# Editing a nanobody against Escherichia coli YecH

The target is the uncharacterized protein YecH from Escherichia coli.

Target sequence: MDSIHGHEVLNMMIESGEQYTHASLEAAIKARFGEQARFHTCSAEGMTAGELVAFLAAKGKFIPSKDGFSTDQSKICRH

Starting nanobody, numbered sequentially rather than by an antibody scheme: EVQLVESGGGVVQPGGSLRLSCAASGFTISDRWMYWYRQAAGIERELIASILTSGSTIYVKSVKGRFTISRDNSENTMYLQMNSLRAEDTGLYYCATNEFRDGIILAPNHWGQGTLVTVSS

In silico complex, binder last:
């Protein structure tokens, strides 16, 4: 089973242009990538969708607003 | 008022163990995502472990298998059990939490003052 890099979730958020809650983001991730998908970043592996959301929040990847939260290109890690 | 107070740091030899505590007040610890970060001299603070409201835990690769995050809801306290300590684990350890508003995740905005862990031979 291939693992999905967390930047793909950030790109999904950017492409949609939506404002999310933690519940709606987790649901969107599962709908896009599958309910059993696993995720990784440079520093962590084997995360579920919900674990990834918490991880990205802890890394400061989300931009809050009155209607929810989003992200932008500046939050995507580059190599 | 939300407060987080870390304790349990100290000096240990390589291979040793420590248990850090993060006592929380002003909120119920099981209602929020809780985090441990550490900061070595000259380096940006790094996330090392998380525990979600569900009890699910996440570890970064550098500590996975050696550190265990947990919480005791009756004491409103989070813990970090650190085993097989190495020199690179030396640093100031912080606990932190996000604020939630109607399901909207805010960046971690409540931090303790930190507890120092020194691993030296």
């Amino acid at each position: 089973m291939d693992s999905i890099h967390g930047h793909e979730v950030l790109n999904m958020m950017i492409e949609s242009g939506e404002q999310y809650t933690h519940a709606s983001l987790e649901a969107a991730i599962k709908a896009r990538f599958g309910e059993q998908a696993r995720f990784h970043t440079c520093s962590a592996e084997g995360m579920t969708a919900g674990e990834l959301v918490a991880f990205l929040a802890a890394k400061g990847k989300f931009i809050p607003s009155k209607d929810g939260f989003s992200t932008d290109q500046s939050k995507i890690c580059r190599h | 008022e939300v407060q987080l107070v870390e304790s349990g740091g100290g000096v240990v030899q390589p291979g040793g163990s420590l248990r850090l505590s993060c006592a929380a007040s002003g909120f119920t610890i099981s209602d929020r995502w809780m985090y441990w970060y550490r900061q070595a001299a000259g380096i940006e603070r790094e996330l090392i472990a998380s525990i979600l409201t569900s009890g699910s835990t996440i570890y970064v690769k550098s500590v996975k298998g050696r550190f265990t995050i947990s919480r005791d809801n009756s004491e409103n306290t989070m813990y970090l059990q650190m085993n097989s300590l190495r020199a690179e684990d030396t640093g100031l350890y912080y606990c932190a939490t996000n604020e939630f508003r109607d399901g909207i995740i805010l960046a971690p905005n409540h931090w303790g003052q930190g507890t120092l862990v020194t691993v030296s031979s």

All structures and binding effects here come from computation, not experiment.

## The CDR2 edge

The predicted affinity conferred by changing the binder's isoleucine 58 to valine, phenylalanine 100 to isoleucine and proline 108 to isoleucine exceeds that of the starting design. Val58, one carbon smaller, still meets target Met47, Glu51 and Phe55. Ile100 brushes target His22, where phenylalanine had no steady partner, and Ile108 gives up target Ala58. These contacts do not explain the gain. This mutant becomes the template, the best design so far, which receives further edits until something beats it.

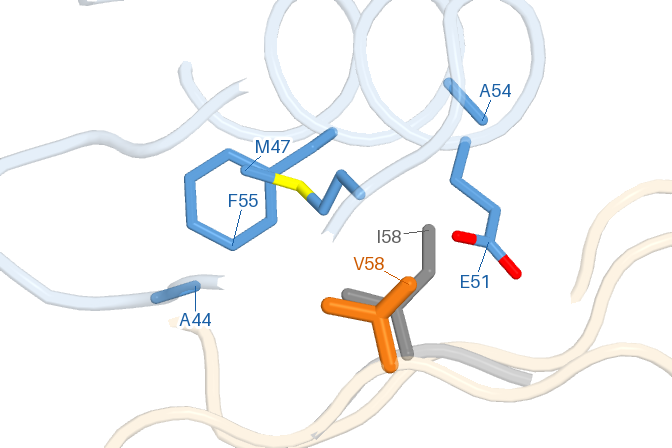
Isoleucine 58 to valine beside target Met47, Glu51 and Phe55, with the old side chain gray, the new one orange and target residues blue. Throughout, dashed lines are the polar contacts of just the one model drawn; some don't hold up in repeat predictions, and the text doesn't count them.

If the binder is given serine 56 to asparagine and tyrosine 59 to phenylalanine, it is expected to bind about as well as the template. Asn56 keeps serine's hydrogen bond to target Glu51, so either small polar group seems to serve. Position 59 only skims the target with either ring. The template stays.

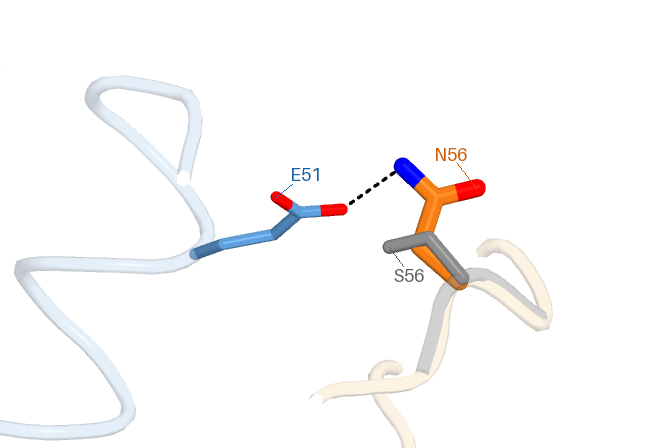
Serine 56 to asparagine beside target Glu51.

## CDR3 and the target's helical face

With tryptophan 33 to phenylalanine, isoleucine 100 to proline and isoleucine 104 to alanine in place, predicted binding falls. Phe33 retains target His22 and Ala54, while Ala104 keeps target Gly68 and trades Lys66 for Thr21. Target His22 loses its backbone hydrogen bond with binder Gly103 and its contact with binder Ile105, suggesting that the proline, the alanine or both reshape CDR3.

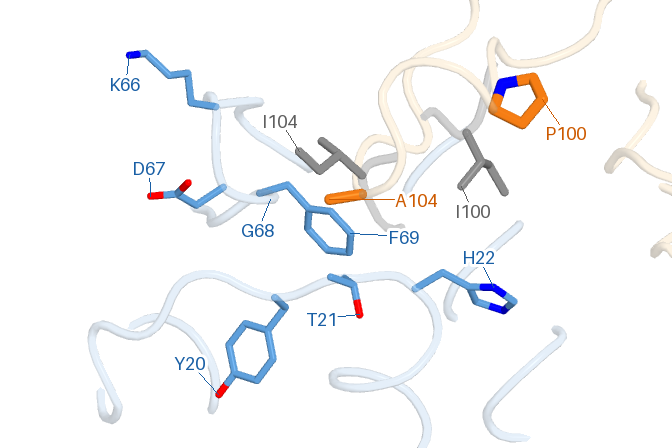
Isoleucine 104 to alanine and isoleucine 100 to proline near target Thr21, His22 and Gly68.

Changing leucine 52 to asparagine and isoleucine 105 to tryptophan greatly weakens modelled binding. Leucine lies against target Glu51 and Ala54, whereas the polar Asn52 holds neither. Trp105 keeps target His22 and Phe69 but exchanges Phe62 for Ala57, perhaps too bulky to sit where isoleucine does. Binder Tyr35 also loses its hydrogen bond to the backbone of target Ala54.

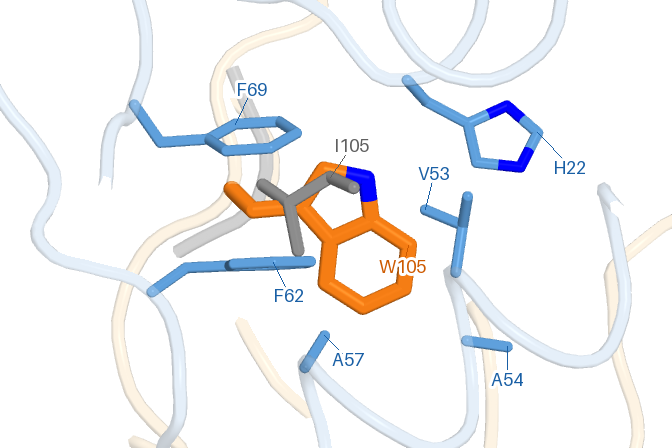
Isoleucine 105 to tryptophan among target His22, Ala57, Phe62 and Phe69.

The computed affinity conferred by valine 58 to methionine and isoleucine 104 to alanine trails that of the template. Met58 loses target Glu51, and nearby binder Val60 comes off target Phe55, as though the longer chain disturbs the local fit. Ala104 keeps target Gly68 but no longer reaches Lys66. Either edit could be responsible.

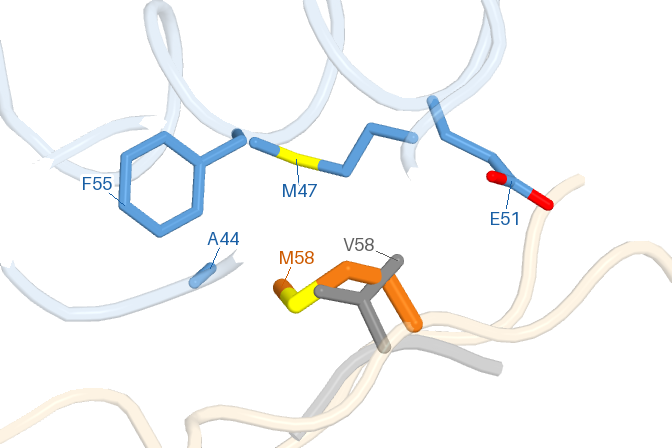
Valine 58 to methionine beside target Met47, Glu51 and Phe55.

Given valine 58 to leucine and glycine 103 to serine, the binder is expected to bind far worse. Leu58 likewise loses target Glu51, and binder Val60 again leaves target Phe55. Ser103 lacks glycine's backbone hydrogen bond with target His22. Glycine can adopt backbone angles that other residues resist, and this bond may depend on that freedom.

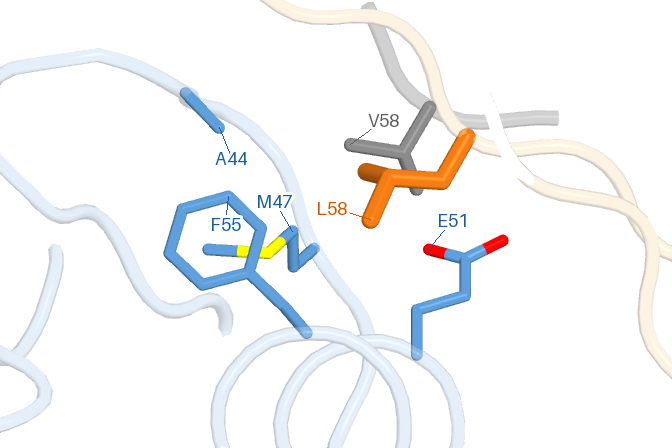
Valine 58 to leucine beside target Met47, Glu51 and Phe55.

With isoleucine 29 to valine and isoleucine 108 to proline in place, modelled binding stays roughly level. Position 29 has no steady target contact with either residue. Restoring Pro108 recovers the contact with target Ala58, which apparently counts for little. Neither edit is kept.

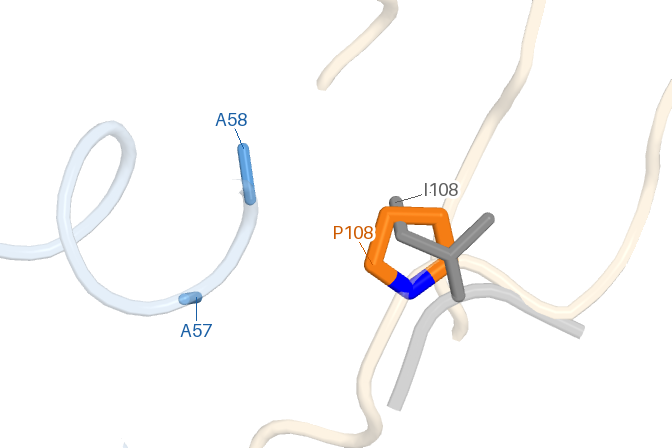
Isoleucine 108 to proline beside target Ala57 and Ala58.

## Around target His22, Glu51 and Ala54

Changing leucine 52 to tyrosine, serine 56 to lysine and glycine 103 to tryptophan sharply weakens predicted binding. The binder cannot be placed reliably, so its new contacts are unknown. The original residues supply packing against target Ala54 and hydrogen bonds to Glu51 and His22, and three larger side chains may simply not fit.

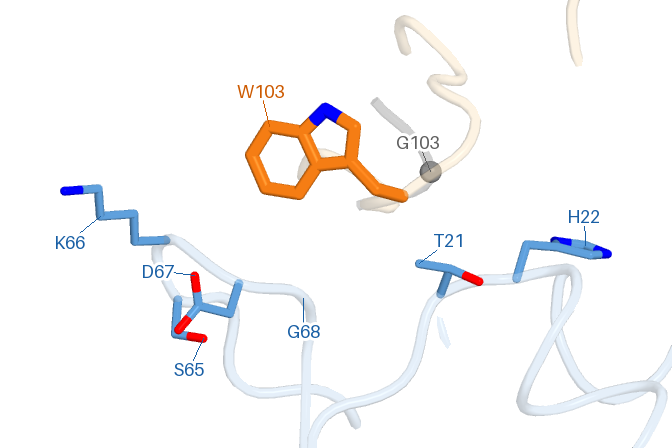
Glycine 103 to tryptophan, shown with target Thr21, His22 and Ser65 through Gly68.

The expected affinity conferred by tryptophan 33 to serine, tyrosine 35 to leucine and isoleucine 105 to threonine trails the template's by a wide margin. Ser33 loses target His22 and hardly reaches Ala54. Leu35 has no hydroxyl to bond to the backbone of target Ala54. Thr105 gains a hydrogen bond to target His22 but abandons Phe62 and Phe69, probably a poor exchange for buried nonpolar surface.

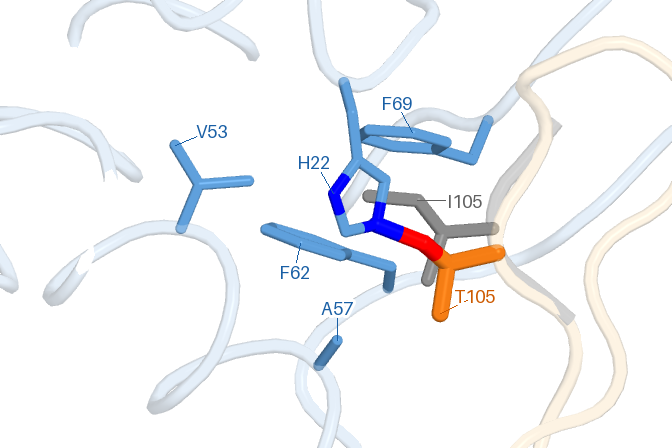
Isoleucine 105 to threonine among target His22, Ala57, Phe62 and Phe69.

If the binder is given tryptophan 33 to phenylalanine and valine 58 to methionine, it is predicted to bind worse. Both positions keep their target partners, and some contacts appear elsewhere, so the cause is not obvious. Binder Val60 does lose target Phe55 again, and the smaller ring at 33 may cover target His22 and Ala54 less fully.

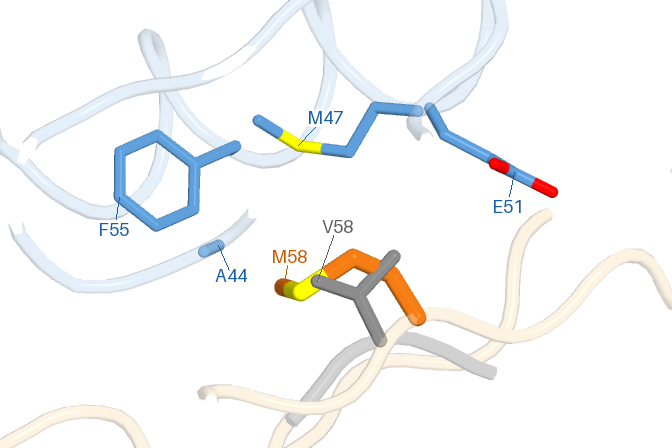
Valine 58 to methionine near target Ala44, Met47, Glu51 and Phe55.

## CDR3 along target Ala57 to Phe69

With asparagine 98 to leucine and leucine 106 to glutamine in place, predicted binding rises. Leu98 settles against target Ala57, which asparagine only grazes, and a hydrocarbon plausibly suits that methyl group better than an amide does. Position 106 stays at the fringe of target Pro64. Binder Tyr35 adds packing against target Ala54, and binder Ile104 against target Phe69. Both edits enter the template.

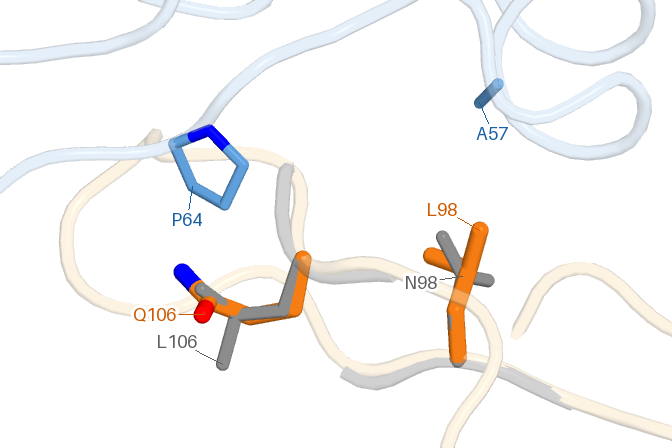
Asparagine 98 to leucine and leucine 106 to glutamine with target Ala57 and Pro64.

Changing leucine 52 to tyrosine and isoleucine 104 to leucine greatly weakens computed binding. Tyr52 keeps leucine's partners and even adds a hydrogen bond to the backbone of target Glu51. But Ile104 spans target Pro64, Gly68 and Phe69, while its isomer retains only Gly68, hinting that shape matters as well as hydrophobicity. The salt bridge from binder Lys61 to target Glu45 also goes.

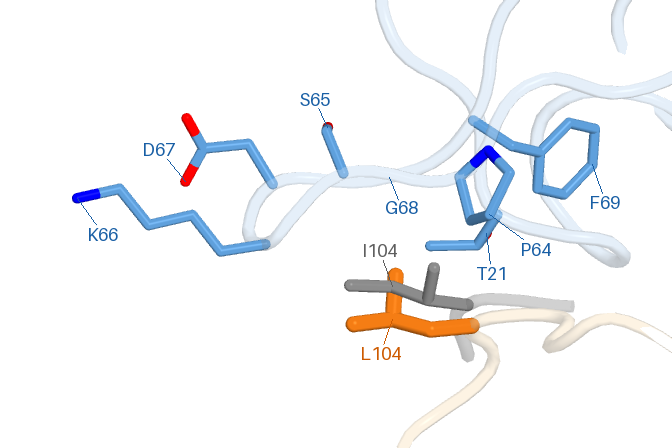
Isoleucine 104 to leucine near target Pro64, Gly68 and Phe69.

The modelled affinity conferred by valine 58 to methionine, aspartate 102 to proline and isoleucine 104 to glycine lies far below the template's. Without a side chain, Gly104 only skims the target surface that isoleucine covers. Pro102 grazes target Lys66, where aspartate has no steady partner. Met58 loses target Glu51, and binder Val60 once more parts from target Phe55.

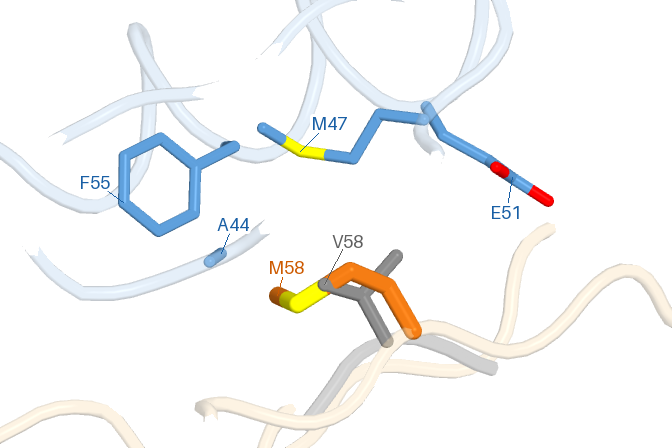
Valine 58 to methionine with target Met47, Glu51 and Phe55.

Given valine 58 to glutamate, aspartate 102 to serine and isoleucine 104 to glutamine, the binder is predicted to bind far worse. No trustworthy arrangement of the complex emerges, so only the old contacts offer clues. Glu58 would bring a negative charge next to target Met47, Phe55 and the like-charged Glu51, and Gln104 would put an amide against target Pro64 and Phe69.

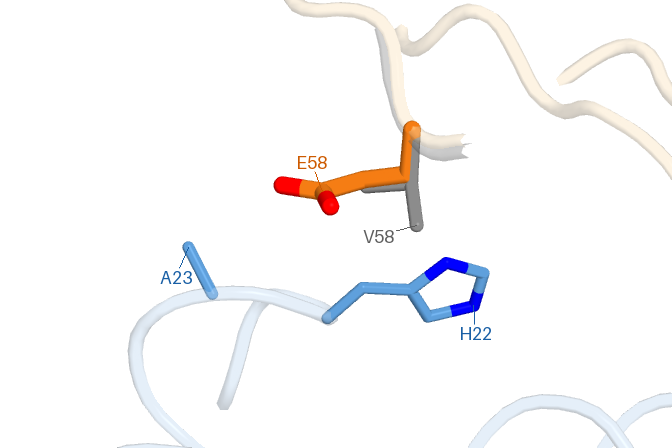
Valine 58 to glutamate, with the template superimposed on the mutant and target His22 and Ala23 drawn.

With tryptophan 33 to isoleucine and isoleucine 104 to methionine in place, computed binding falls steeply. Ile33 keeps target Ala54 but loses His22, which both aromatic residues reach. Met104 shifts from target Pro64 and Phe69 toward Lys66 and Asp67. Both replacements are hydrophobic, so that property alone appears insufficient.

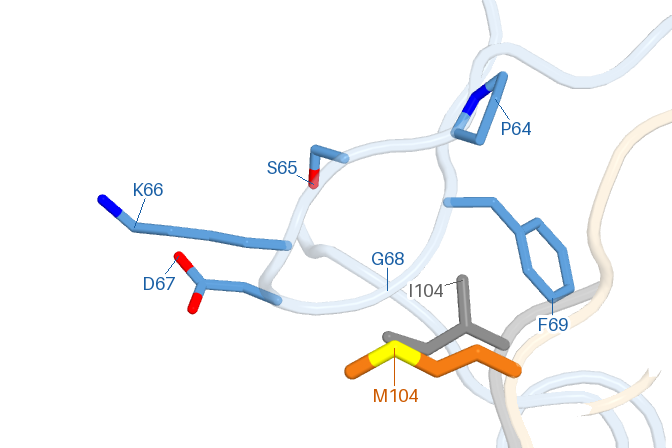
Isoleucine 104 to methionine beside target Pro64 through Phe69.

Changing leucine 52 to methionine and isoleucine 105 to glutamine severely weakens predicted binding. Met52 keeps target Glu51 and Ala54 and adds Gly50. Gln105, however, has only glancing contact with target His22 and Phe62 and loses Phe69, while neighbouring binder Ile104 comes away from target Pro64 and Phe69. A polar group in this aromatic patch is the likelier cause, though the edits are not separated.

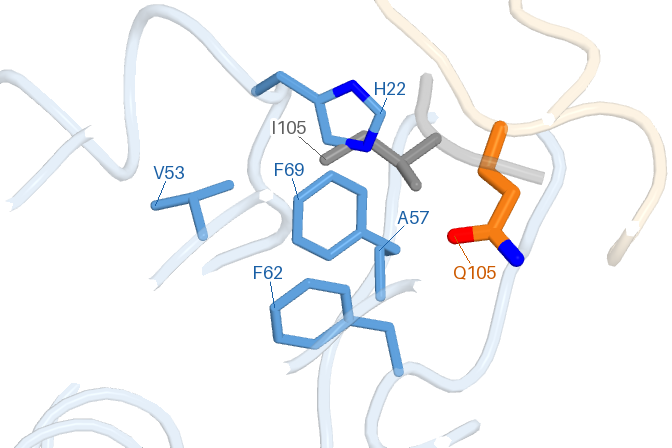
Isoleucine 105 to glutamine among target His22, Phe62 and Phe69.

The predicted affinity conferred by leucine 98 to tyrosine and glycine 103 to methionine falls far short of the template's. Tyr98 loses target Ala57. Met103 rests against target Thr21 but, like serine, forfeits the backbone hydrogen bond with His22. Binder Ile104 also loses target Pro64 and Phe69, consistent with a displaced loop.

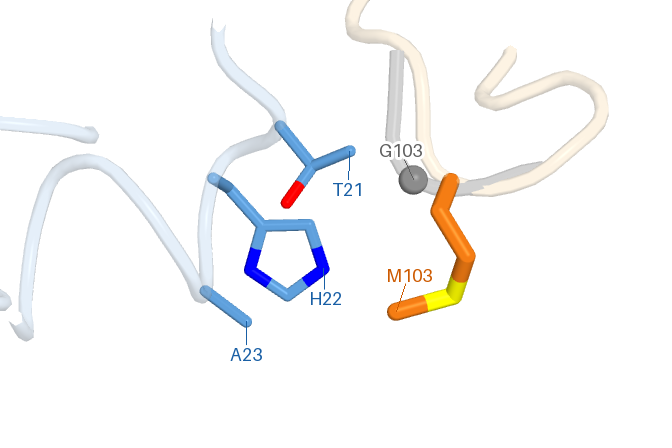
Glycine 103 to methionine beside target Thr21, His22 and Ala23.

## The CDR3 flank at target Pro64 and Ala58

If the binder is given arginine 101 to isoleucine and alanine 107 to proline, it is expected to bind slightly better. Position 101 has no steady target contact before or after. Pro107 lies against target Pro64, which alanine only brushes, and its ring may also stiffen the loop, although an indirect effect of Ile101 cannot be excluded. Both edits join the template.

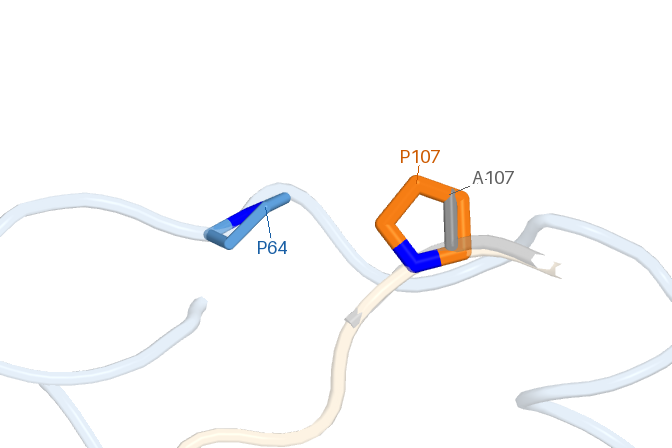
Alanine 107 to proline beside target Pro64.

With glutamine 106 to leucine and isoleucine 108 to proline in place, expected binding stays about level. Leu106 makes fuller contact with target Pro64, while binder Ile104 loses target Phe69, perhaps an even trade. Pro108 meets target Ala58, as Ile108 does in this template. Neither edit is kept.

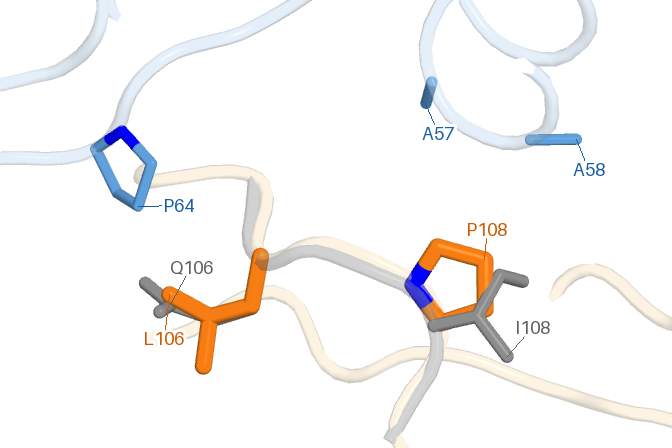
Isoleucine 108 to proline and glutamine 106 to leucine with target Ala57, Ala58 and Pro64.

## The whole interface

The best design overall differs from the start by Val58, Leu98, Ile100, Ile101, Gln106, Pro107 and Ile108. It is predicted to bind far better than the starting nanobody, and its interface is modelled with confidence.

Final sequence: EVQLVESGGGVVQPGGSLRLSCAASGFTISDRWMYWYRQAAGIERELIASILTSGSTVYVKSVKGRFTISRDNSENTMYLQMNSLRAEDTGLYYCATLEIIDGIIQPINHWGQGTLVTVSS

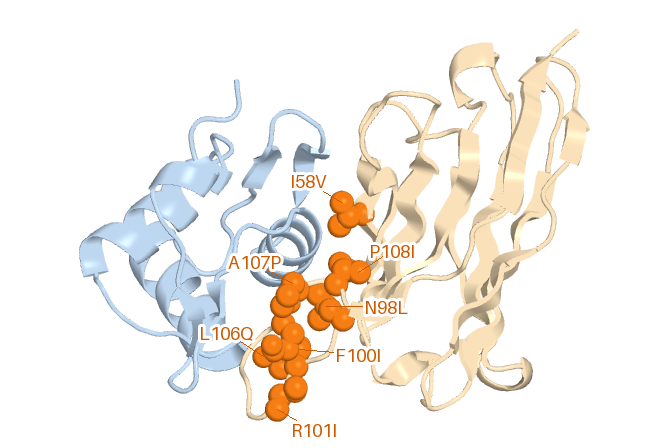
The final complex, with the target pale blue, the binder pale orange and side chains that differ from the start as orange spheres.

Because every mutant combines edits, preferences at single positions are inferences. In CDR3, the predictions favor glycine at 103 for its backbone bond with target His22, followed by isoleucines at 104 and 105 to cover target Phe62, Pro64 and Phe69. Modest nonpolar contacts on either side accompany the gains: binder Leu98 on target Ala57, and binder Pro107 on target Pro64. Binder positions 106 and 108 appear more tolerant.

Along the target's helical face, the favored binder has tryptophan at 33, leucine at 52, compact valine at 58 and a small hydrogen-bonding residue at 56. Its Tyr35 and Tyr37 bond to the target backbone, Leu47 and Val60 cover target Phe55, and Lys61 pairs with target Glu45, although of these five only Tyr35 is ever edited.

The predictions argue against any side chain at binder position 103, polar or differently shaped residues at 104 and 105, smaller residues at 33, replacement of Leu52, and methionine, leucine or glutamate at 58. They favor closely fitted nonpolar packing around the existing backbone hydrogen bonds over new polar contacts gained at its expense.